The target is a putative phage head-tail adaptor of the SPP1 family, from Rhizobiaceae.

Target sequence: MRTDTIDPGRMTARMELERPVDTPDGQGGISRAFVSAGALWTLIEPRVALITERAGEKIEHLEHDVWIRHRTDVSVGMRFRKGARLLAILSAFDPDESRRYLVCRCRETLR

The binder is a nanobody, numbered here sequentially along its chain.

Starting nanobody: DVQLQASGGGSVQAGGSLRLSCVASQNVSSFIWIGWYRQVPGSQRERVALIFEELIYYAGSVEGRFTISRDNAKNSIYLQMNNLKPEDSAVYYCRAFVDNWYWGQGTQVTVSS

The predicted pose of the binder on its target:
Amino acid sequence: MRTDTIDPGRMTARMELERPVDTPDGQGGISRAFVSAGALWTLIEPRVALITERAGEKIEHLEHDVWIRHRTDVSVGMRFRKGARLLAILSAFDPDESRRYLVCRCRETLR
Amino acid sequence: DVQLQASGGGSVQAGGSLRLSCVASQNVSSFIWIGWYRQVPGSQRERVALIFEELIYYAGSVEGRFTISRDNAKNSIYLQMNNLKPEDSAVYYCRAFVDNWYWGQGTQVTVSS
Repeated sequence: MRTDTIDPGRMTARMELERPVDTPDGQGGISRAFVSAGALWTLIEPRVALITERAGEKIEHLEHDVWIRHRTDVSVGMRFRKGARLLAILSAFDPDESRRYLVCRCRETLR
Repeated sequence: DVQLQASGGGSVQAGGSLRLSCVASQNVSSFIWIGWYRQVPGSQRERVALIFEELIYYAGSVEGRFTISRDNAKNSIYLQMNNLKPEDSAVYYCRAFVDNWYWGQGTQVTVSS
């Protein structure tokens, strides 16, 4: 049974999971791109808005806990995407250790 | 629009029990996500317990001591808190998702040693 064909129950947002791919840029650094790891159903649980400063500029971040069905291929550095909306995965854990769900702590940067 | 009113907080000695109630303005049987959060001043709100589909989740610090339940006939969500500890002192908030996310107003729980 494929996860993208399972009745999501109460999960309401369809998003693309993306994996980072780093390649050398020819100048001693890396170039990061993202490739799809498939679409999935999510439930986005908003948590908090944070404001940080970098080089004198205020940057607003939203933090979300994103609930998905359990899977083994989710890690820090991946992200969820829906159009222009990007949710970077900062950590992931199985909330009750039953292998039914993952909770992905995510950050979304706003302008 | 959904309104949530939490109550049942109070002061209790360590080892005691309290039962929090959250009464909803709409039928709780339609709620996709129901839960309780708590907040100590200066900290972010912490997820304590929730019901989501067949999942009943508890934070590790409260597992075995707290029980979340839903009573559809009374449009209520409960948090039974047993064997309370001073570190459980916080403002407790109920939260629900139906068509959007809604917070209840907080109710204070104070556990003295």

Every structure and every change in binding described here is what a computational model predicts, not what was observed.

Predicted binding affinity following glutamate 53 to lysine, leucine 55 to valine and tryptophan 101 to isoleucine, made together in the starting nanobody, turns out much lower. In this parent, Glu53 and Leu55 sit in the second binding loop (CDR2). Glu53 packs on target Arg10, forms a salt bridge with target Arg69 and hydrogen-bonds to target Tyr101, while Leu55 packs on target Trp67, Asp96 and Tyr101. Trp101, in the third loop (CDR3), covers target Leu43, Ile44, Glu45 and Pro46 and hydrogen-bonds to the backbone of Ile44. The model finds no reliable placement for the variant, so its new contacts cannot be read. Lysine would probably face target Arg10 and Arg69 with like charge, but the three replacements cannot be separated. The parent stays as it was.

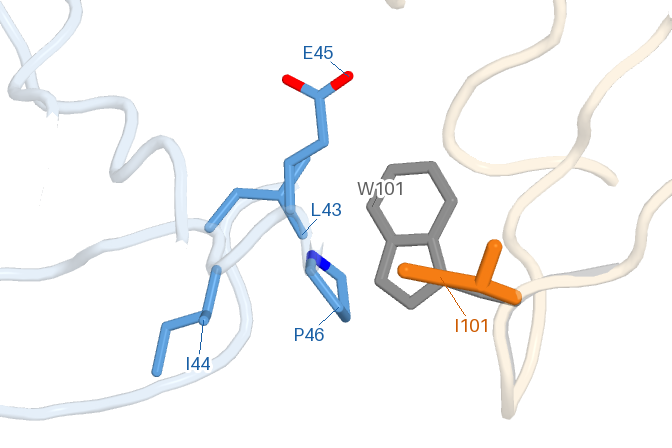
Close-up of tryptophan 101 to isoleucine, laid onto the earlier pose, with the old side chain gray, the new one orange and target residues Leu43, Ile44, Glu45 and Pro46 blue. Throughout, dashed lines are the polar contacts of just the one model drawn; a bond that most other predictions lack is treated as absent in the text.

Swapped into the parent, the combined isoleucine 32 to valine, tryptophan 33 to tyrosine and tyrosine 57 to histidine change is predicted to impair binding to the target severely. Ile32 and Trp33 belong to the first loop (CDR1): the former packs on target Arg10, the latter on target Leu43, Glu45 and Trp67. Tyr57, in CDR2, packs on target Pro95. Again the predicted complex is too uncertain to show what the new side chains do. All three replacements keep something of the original character, two of them trimming size, and the contacts do not say which one matters. None is carried forward.

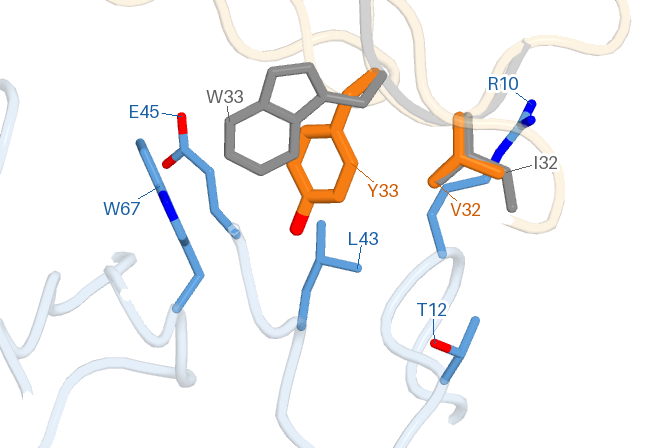
Close-up of tryptophan 33 to tyrosine and isoleucine 32 to valine, laid onto the earlier pose, with target residues Arg10, Thr12, Leu43, Glu45 and Trp67.

In our computational screen, tryptophan 33 to tyrosine, now on its own, was predicted to weaken binding. The drop is plain, though smaller than that of the preceding triple variant. Trp33 lies against target Leu43, Glu45 and Trp67; for Tyr33 the model offers no dependable arrangement. Tyrosine is still aromatic, but it is smaller and carries a polar hydroxyl, which may suit the neighborhood of Leu43 and Trp67 less well. This replacement alone is therefore enough to cost predicted affinity, and the parent keeps its tryptophan.

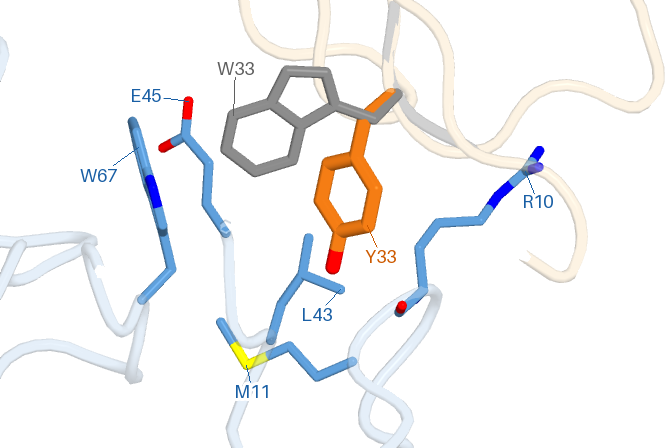
Close-up of tryptophan 33 to tyrosine, laid onto the earlier pose, with target residues Arg10, Met11, Leu43, Glu45 and Trp67.

Predicted affinity class for serine 30 to isoleucine: severely compromised. Ser30 is a small polar residue in CDR1 that only grazes target Arg10, so little direct contact is at stake. Isoleucine is larger and greasy, and with it the model no longer gives a trustworthy complex. The parent's contacts do not explain so large a loss. Serine remains in the parent.

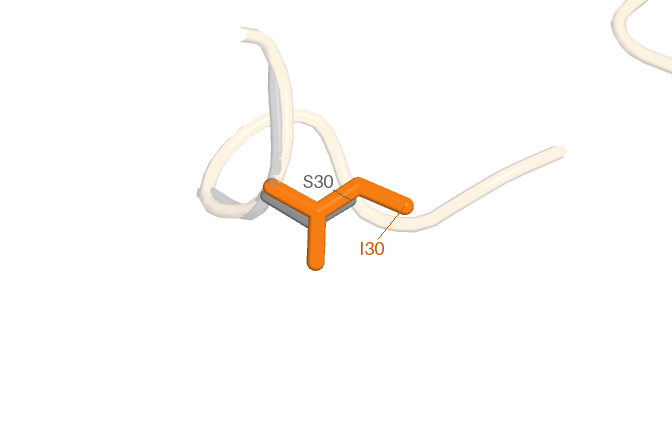
Close-up of serine 30 to isoleucine, laid onto the earlier pose, with no target residue close enough to be drawn.

Predicted binding affinity following leucine 55 to tyrosine turns out much higher. Leu55 packs on target Trp67, Asp96 and Tyr101. Tyr55 keeps all three contacts, adds packing on target Arg100 and forms a hydrogen bond to Asp96. Nearby, the binder's Tyr57 also comes to pack on Asp96. The likely advantage is that tyrosine combines a broad aromatic face with a polar hydroxyl, serving a patch that is partly aromatic and partly charged. This variant becomes the new parent, so Tyr55 is present in what follows.

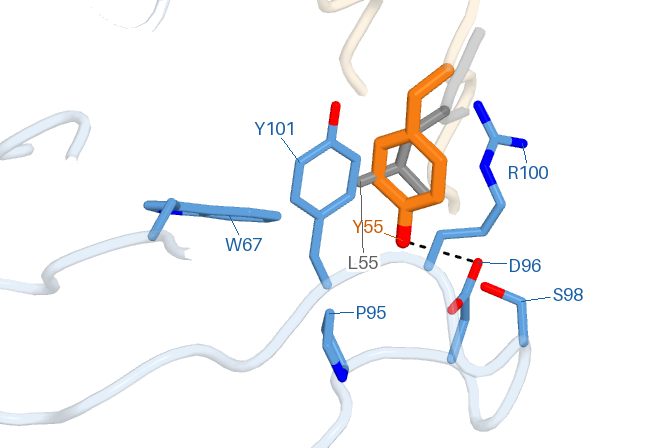
Close-up of leucine 55 to tyrosine, with target residues Trp67, Pro95, Asp96, Ser98, Arg100 and Tyr101.

Swapped into the new parent, the tyrosine 57 to histidine change is predicted to impair binding to the target. The loss is clear but not drastic. Tyr57 packs on target Pro95 and Asp96, whereas His57 keeps only Pro95. Two framework contacts disappear as well: the hydrogen bond from binder Gln44 to target Arg47, and the packing of binder Arg47 on target Trp67. The weaker result probably reflects this combined thinning of contacts. Tyr57 is retained.

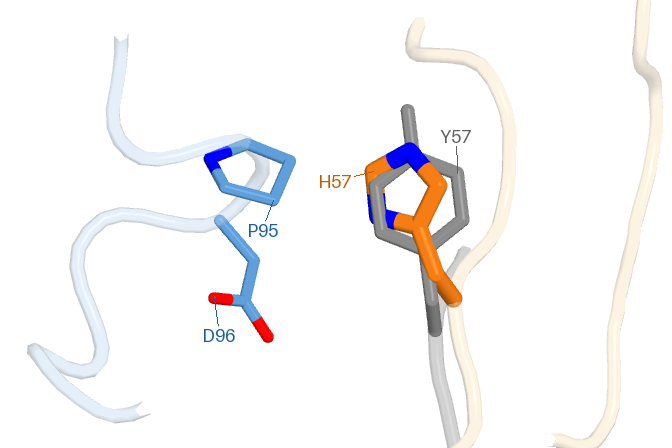
Close-up of tyrosine 57 to histidine, with target residues Pro95 and Asp96.

In our computational screen, arginine 95 to alanine was predicted to weaken binding greatly. Arg95, in CDR3, makes a salt bridge with target Glu45 and hydrogen-bonds to the backbone of target Pro46. Alanine has neither the charge nor the reach for these interactions, and the model cannot place the variant with confidence. The simplest inference is that Glu45 is left without an important positive partner. The arginine stays.

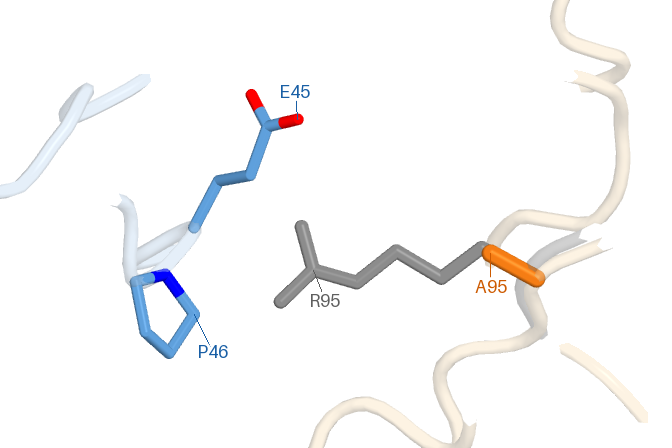
Close-up of arginine 95 to alanine, laid onto the earlier pose, with target residues Glu45 and Pro46.

Predicted affinity class for glutamate 54 to aspartate: essentially unaltered. Glu54, in CDR2, just reaches target Arg100. Asp54 keeps the negative charge on a shorter side chain and is modelled in a salt bridge with Arg100, while the binder's Phe52 gains packing on target Arg10. These additions look favorable, yet they bring no noticeable predicted benefit; a new salt bridge can be offset by the cost of stripping water from both charges. The parent continues with Glu54.

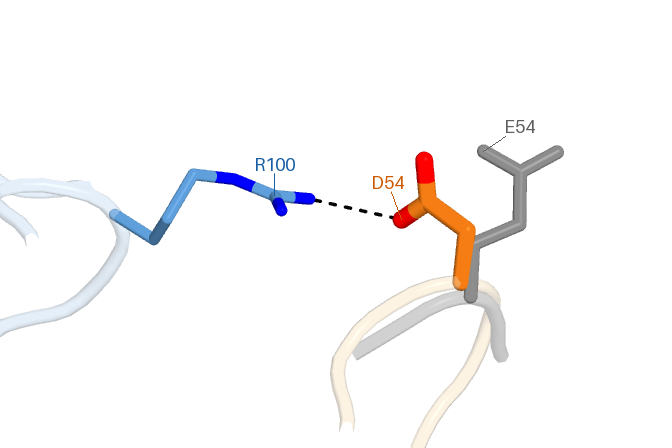
Close-up of glutamate 54 to aspartate, with target residue Arg100.

Predicted binding affinity following tryptophan 33 to phenylalanine, phenylalanine 52 to leucine and glutamate 54 to aspartate, made together, turns out higher. Trp33 packs on target Leu43, Glu45 and Trp67; Phe33 gives up Glu45 but keeps the other two. In CDR2, Phe52 packs on target Met11, Leu43 and Tyr101, while Leu52 packs on Trp67 and Tyr101. Asp54, like Glu54, only skims target Arg100 here, and Tyr55 loses its packing on Trp67. The contact changes do not plainly explain the gain. Asp54 alone left the prediction unchanged, but the shares of Phe33 and Leu52 remain unresolved. All three replacements join Tyr55 in the new parent.

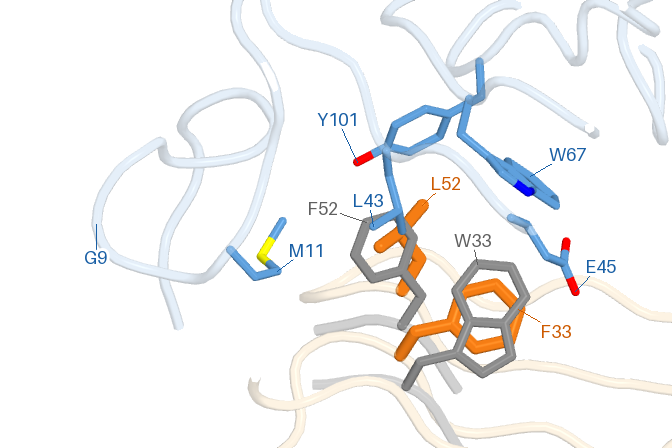
Close-up of tryptophan 33 to phenylalanine and phenylalanine 52 to leucine, with target residues Gly9, Met11, Leu43, Glu45, Trp67 and Tyr101.

Swapped into this parent, the combined serine 30 to glycine, phenylalanine 33 to methionine and isoleucine 56 to methionine change is predicted to impair binding to the target severely. Residue 30 has no steady target contact before or after. Met33 still packs on target Leu43 and Trp67, as Phe33 does, and Met56 loses the slight touch on target Asp96 made by Ile56. Elsewhere, Tyr55 loses both its hydrogen bond to and its packing on Asp96, while binder Arg47 trades packing on Trp67 for packing on Glu45, and Tyr57 gains Trp67. The loss of Tyr55's hold on Asp96 may contribute, but no single replacement can be blamed. The parent is unchanged.

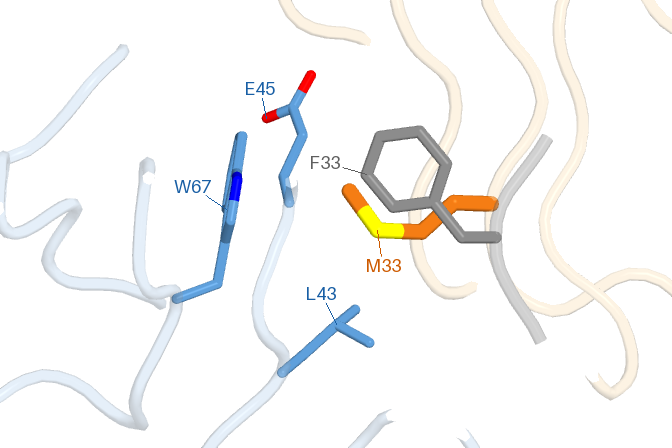
Close-up of phenylalanine 33 to methionine, with target residues Leu43, Glu45 and Trp67.

In our computational screen, glutamate 53 to methionine, aspartate 54 to isoleucine and tryptophan 101 to leucine, tried together, was predicted to weaken binding greatly. In the current parent, Glu53 lightly touches target Thr5, Ile6 and Asp7, and Asp54 brushes Arg100. Trp101 retains its broad packing on Leu43, Ile44, Glu45 and Pro46 and its hydrogen bond to the backbone of Ile44. The modelled variant is too uncertain for its contacts to be interpreted. Two acidic side chains become greasy and a large aromatic one shrinks, so the separate effects stay tangled. The parent keeps all three original residues.

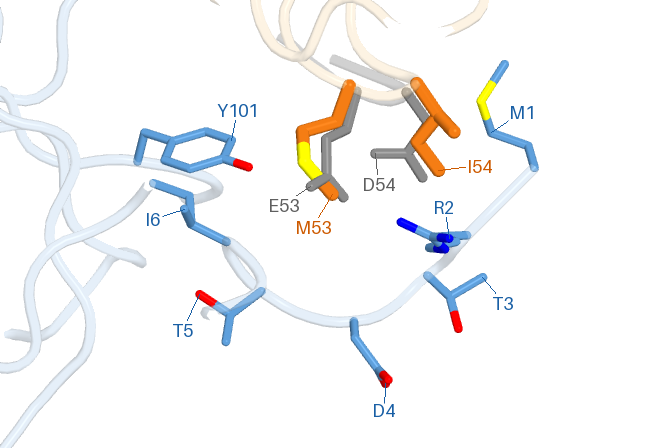
Close-up of glutamate 53 to methionine and aspartate 54 to isoleucine, laid onto the earlier pose, with target residues Met1, Arg2, Thr3, Asp4, Thr5, Ile6 and Tyr101.

Predicted affinity class for glutamate 53 to phenylalanine, tyrosine 57 to asparagine and arginine 95 to valine, combined: severely compromised. Glu53 has only light contact with target Thr5, Ile6 and Asp7, Tyr57 packs on Pro95 and Asp96, and Arg95 pairs with Glu45 and hydrogen-bonds to the backbone of Pro46. No dependable pose emerges for the replacements. Valine, like the alanine tried earlier at position 95, cannot supply a positive charge to Glu45, which probably accounts for part of the loss. What Phe53 and Asn57 add to it is unknown, and none of the three is adopted.

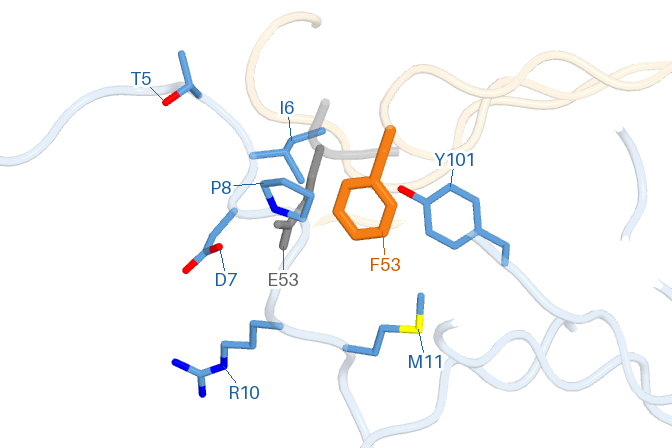
Close-up of glutamate 53 to phenylalanine, with target residues Thr5, Ile6, Asp7, Pro8, Arg10, Met11 and Tyr101.

Predicted binding affinity following leucine 50 to methionine, aspartate 54 to leucine and tyrosine 57 to glutamine, made together, turns out much lower. Met50 packs on target Trp67 just as Leu50 does. Leu54 drops the faint contact with Arg100, and Gln57 keeps Pro95 but loses Asp96. Tyr55 meanwhile gains packing on Trp67 and Pro95. These modest exchanges do not account for so large a fall, nor do they single out a culprit. The parent stands.

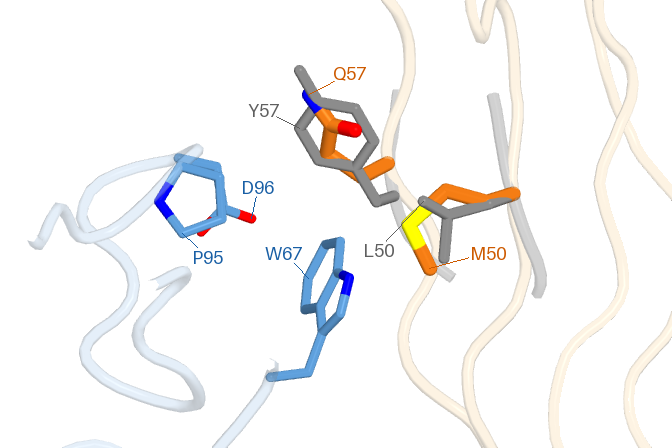
Close-up of tyrosine 57 to glutamine and leucine 50 to methionine, with target residues Trp67, Pro95 and Asp96.

Swapped into the parent, the tryptophan 101 to leucine change, this time alone, is predicted to impair binding to the target severely. Trp101 packs on target Leu43, Ile44, Glu45 and Pro46 and hydrogen-bonds to the backbone of Ile44. Leucine is hydrophobic too, but it is smaller and its side chain cannot form a hydrogen bond; the model reaches no settled complex with it. Size and hydrogen bonding together probably make tryptophan hard to replace here. It remains in the parent.

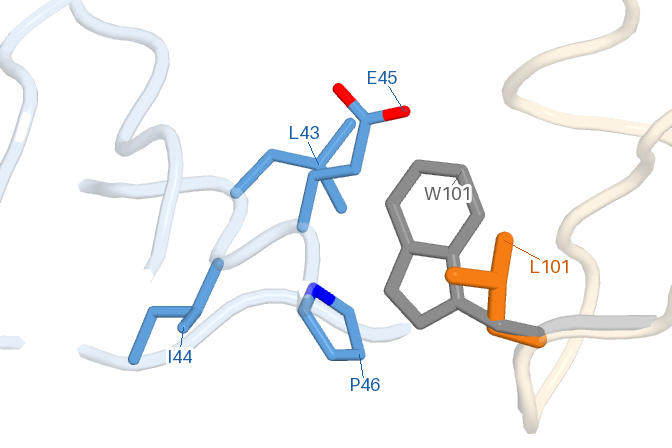
Close-up of tryptophan 101 to leucine, laid onto the earlier pose, with target residues Leu43, Ile44, Glu45 and Pro46.

In our computational screen, leucine 52 to serine, glutamate 53 to valine and tyrosine 55 to asparagine, tried together, was predicted to weaken binding greatly. Leu52 packs on target Trp67 and Tyr101, and Glu53 touches Thr5, Ile6 and Asp7 lightly. Tyr55 hydrogen-bonds to Asp96 and packs on Asp96, Arg100 and Tyr101. The variant's placement cannot be trusted. Serine is small and polar where leucine meets two aromatic residues, and asparagine lacks tyrosine's ring; either could plausibly hurt, but the combination does not apportion the loss. All three parent residues stay.

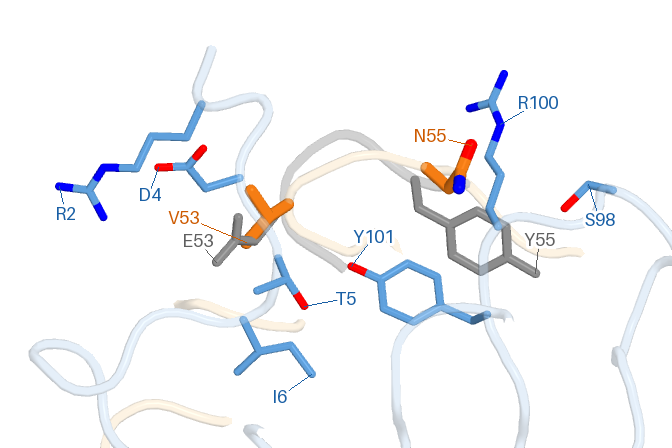
Close-up of tyrosine 55 to asparagine and glutamate 53 to valine, laid onto the earlier pose, with target residues Arg2, Asp4, Thr5, Ile6, Ser98, Arg100 and Tyr101.

Predicted affinity class for tyrosine 57 to histidine, now in the parent carrying Phe33, Leu52, Asp54 and Tyr55: essentially unaltered. Tyr57 packs on target Pro95 and Asp96. His57 keeps both contacts and adds a hydrogen bond to the backbone of Pro95. In the earlier parent the same replacement lost Asp96 and was predicted to bind less well, so its effect appears to depend on the surrounding side chains. Tyrosine is kept.

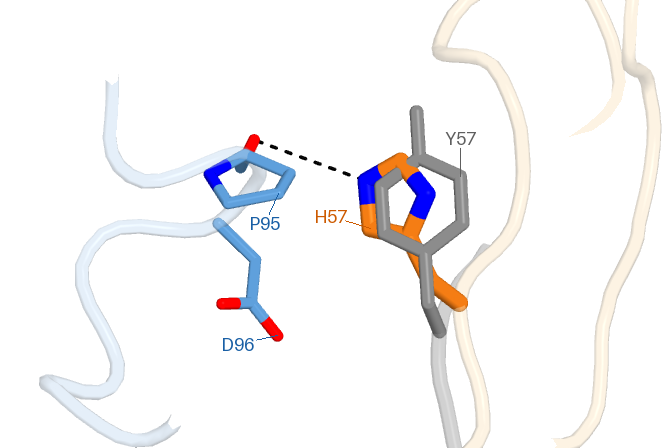
Close-up of tyrosine 57 to histidine in the later parent, with target residues Pro95 and Asp96.

Predicted binding affinity following aspartate 99 to glycine turns out about the same. Asp99, in CDR3, has no steady contact with the target, and Gly99 merely grazes target Arg10 and Met11. Removing a side chain that does no clear work at the interface would be expected to change little. The aspartate remains.

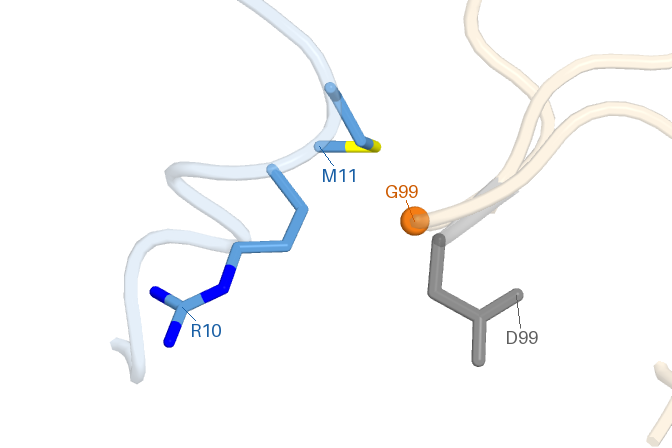
Close-up of aspartate 99 to glycine, with target residues Arg10 and Met11.

Swapped into the parent, the tyrosine 57 to phenylalanine change is not predicted to alter binding to the target appreciably. Phe57 packs on target Pro95 and Asp96 exactly as Tyr57 does, although the binder's Phe97 loses its contact with target Met11. The two side chains differ only by a hydroxyl, which seems dispensable at this position. The parent retains Tyr57.

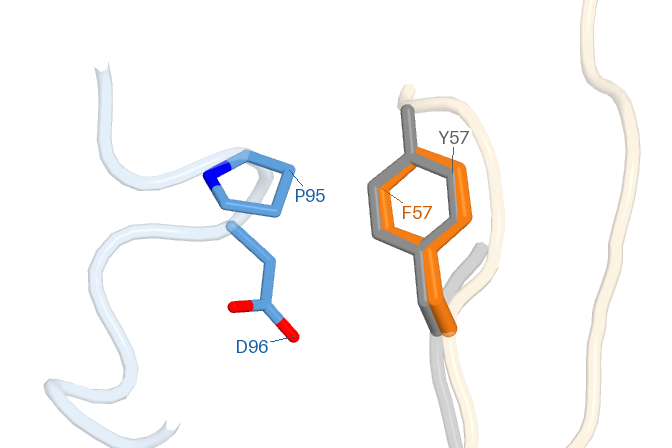
Close-up of tyrosine 57 to phenylalanine, with target residues Pro95 and Asp96.

In our computational screen, leucine 52 to glycine was predicted to weaken binding greatly. Leu52 packs on target Trp67 and Tyr101. Glycine has no side chain to offer these aromatic residues, and the model no longer settles on a credible complex. Loss of hydrophobic contact is the likely reason, perhaps joined by the extra flexibility glycine gives a loop. Leu52 stays.

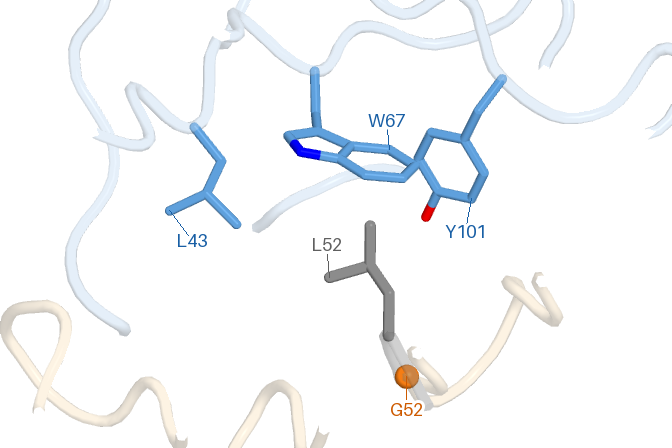
Close-up of leucine 52 to glycine, laid onto the earlier pose, with target residues Leu43, Trp67 and Tyr101.

The best design overall is thus the parent that carries Phe33, Leu52, Asp54 and Tyr55. It is predicted to bind far better than the starting nanobody, and its modelled interface is held with moderate confidence.

Best design: DVQLQASGGGSVQAGGSLRLSCVASQNVSSFIFIGWYRQVPGSQRERVALILEDYIYYAGSVEGRFTISRDNAKNSIYLQMNNLKPEDSAVYYCRAFVDNWYWGQGTQVTVSS

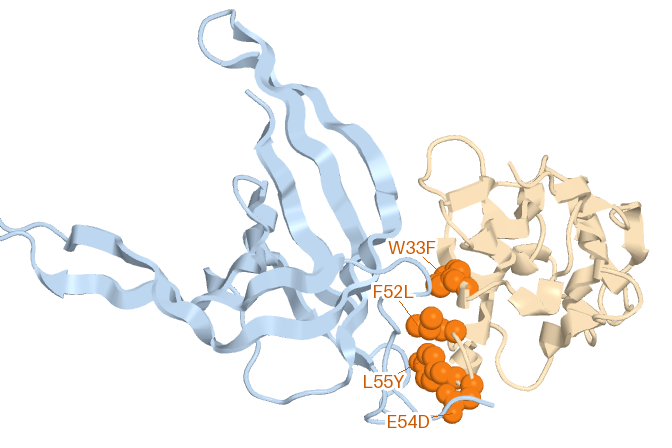
The whole final complex, with the target pale blue, the binder pale orange and the side chains that differ from the start shown as orange spheres.

What the predictions favor for this target is a mainly hydrophobic and aromatic surface with a few well-placed polar groups. Position 101 calls for tryptophan, spread over target Leu43, Ile44, Glu45 and Pro46: leucine alone is predicted to cost a great deal, and isoleucine appears only in a failed combination. Position 95 calls for arginine to answer target Glu45; alanine alone is severely damaging, and valine fares no better in company. Framework Arg47 also forms salt bridges with target Glu45 and Asp65, though no replacement tests it.

In CDR2, position 55 favors tyrosine, which joins packing on target Arg100 and Tyr101 to a hydrogen bond with Asp96. Position 52 needs a hydrophobic side chain against Trp67 and Tyr101. Leucine serves in the best design and phenylalanine in its predecessors, while glycine is predicted to be ruinous. Position 57 is more forgiving: tyrosine and phenylalanine perform alike, and histidine depends on its surroundings. Asparagine and glutamine occur there only in losing combinations, so their own effects are unknown.

At position 33, phenylalanine belongs to a successful combination and tyrosine weakens the original design, which hints at a preference for a less polar aromatic ring near Leu43 and Trp67. Isoleucine is best avoided at position 30, even though the contacts do not show why. Replacing Glu53 has accompanied a large loss every time, but never alone, so keeping it is caution rather than a proven need. Aspartate at 54 is acceptable without being a demonstrated source of improvement, and position 99 tolerates glycine. The broader lesson is to protect the large contacts around Leu43 to Pro46 and Trp67, keep a positive charge facing Glu45, and not to assume that one added contact will bring a predicted gain.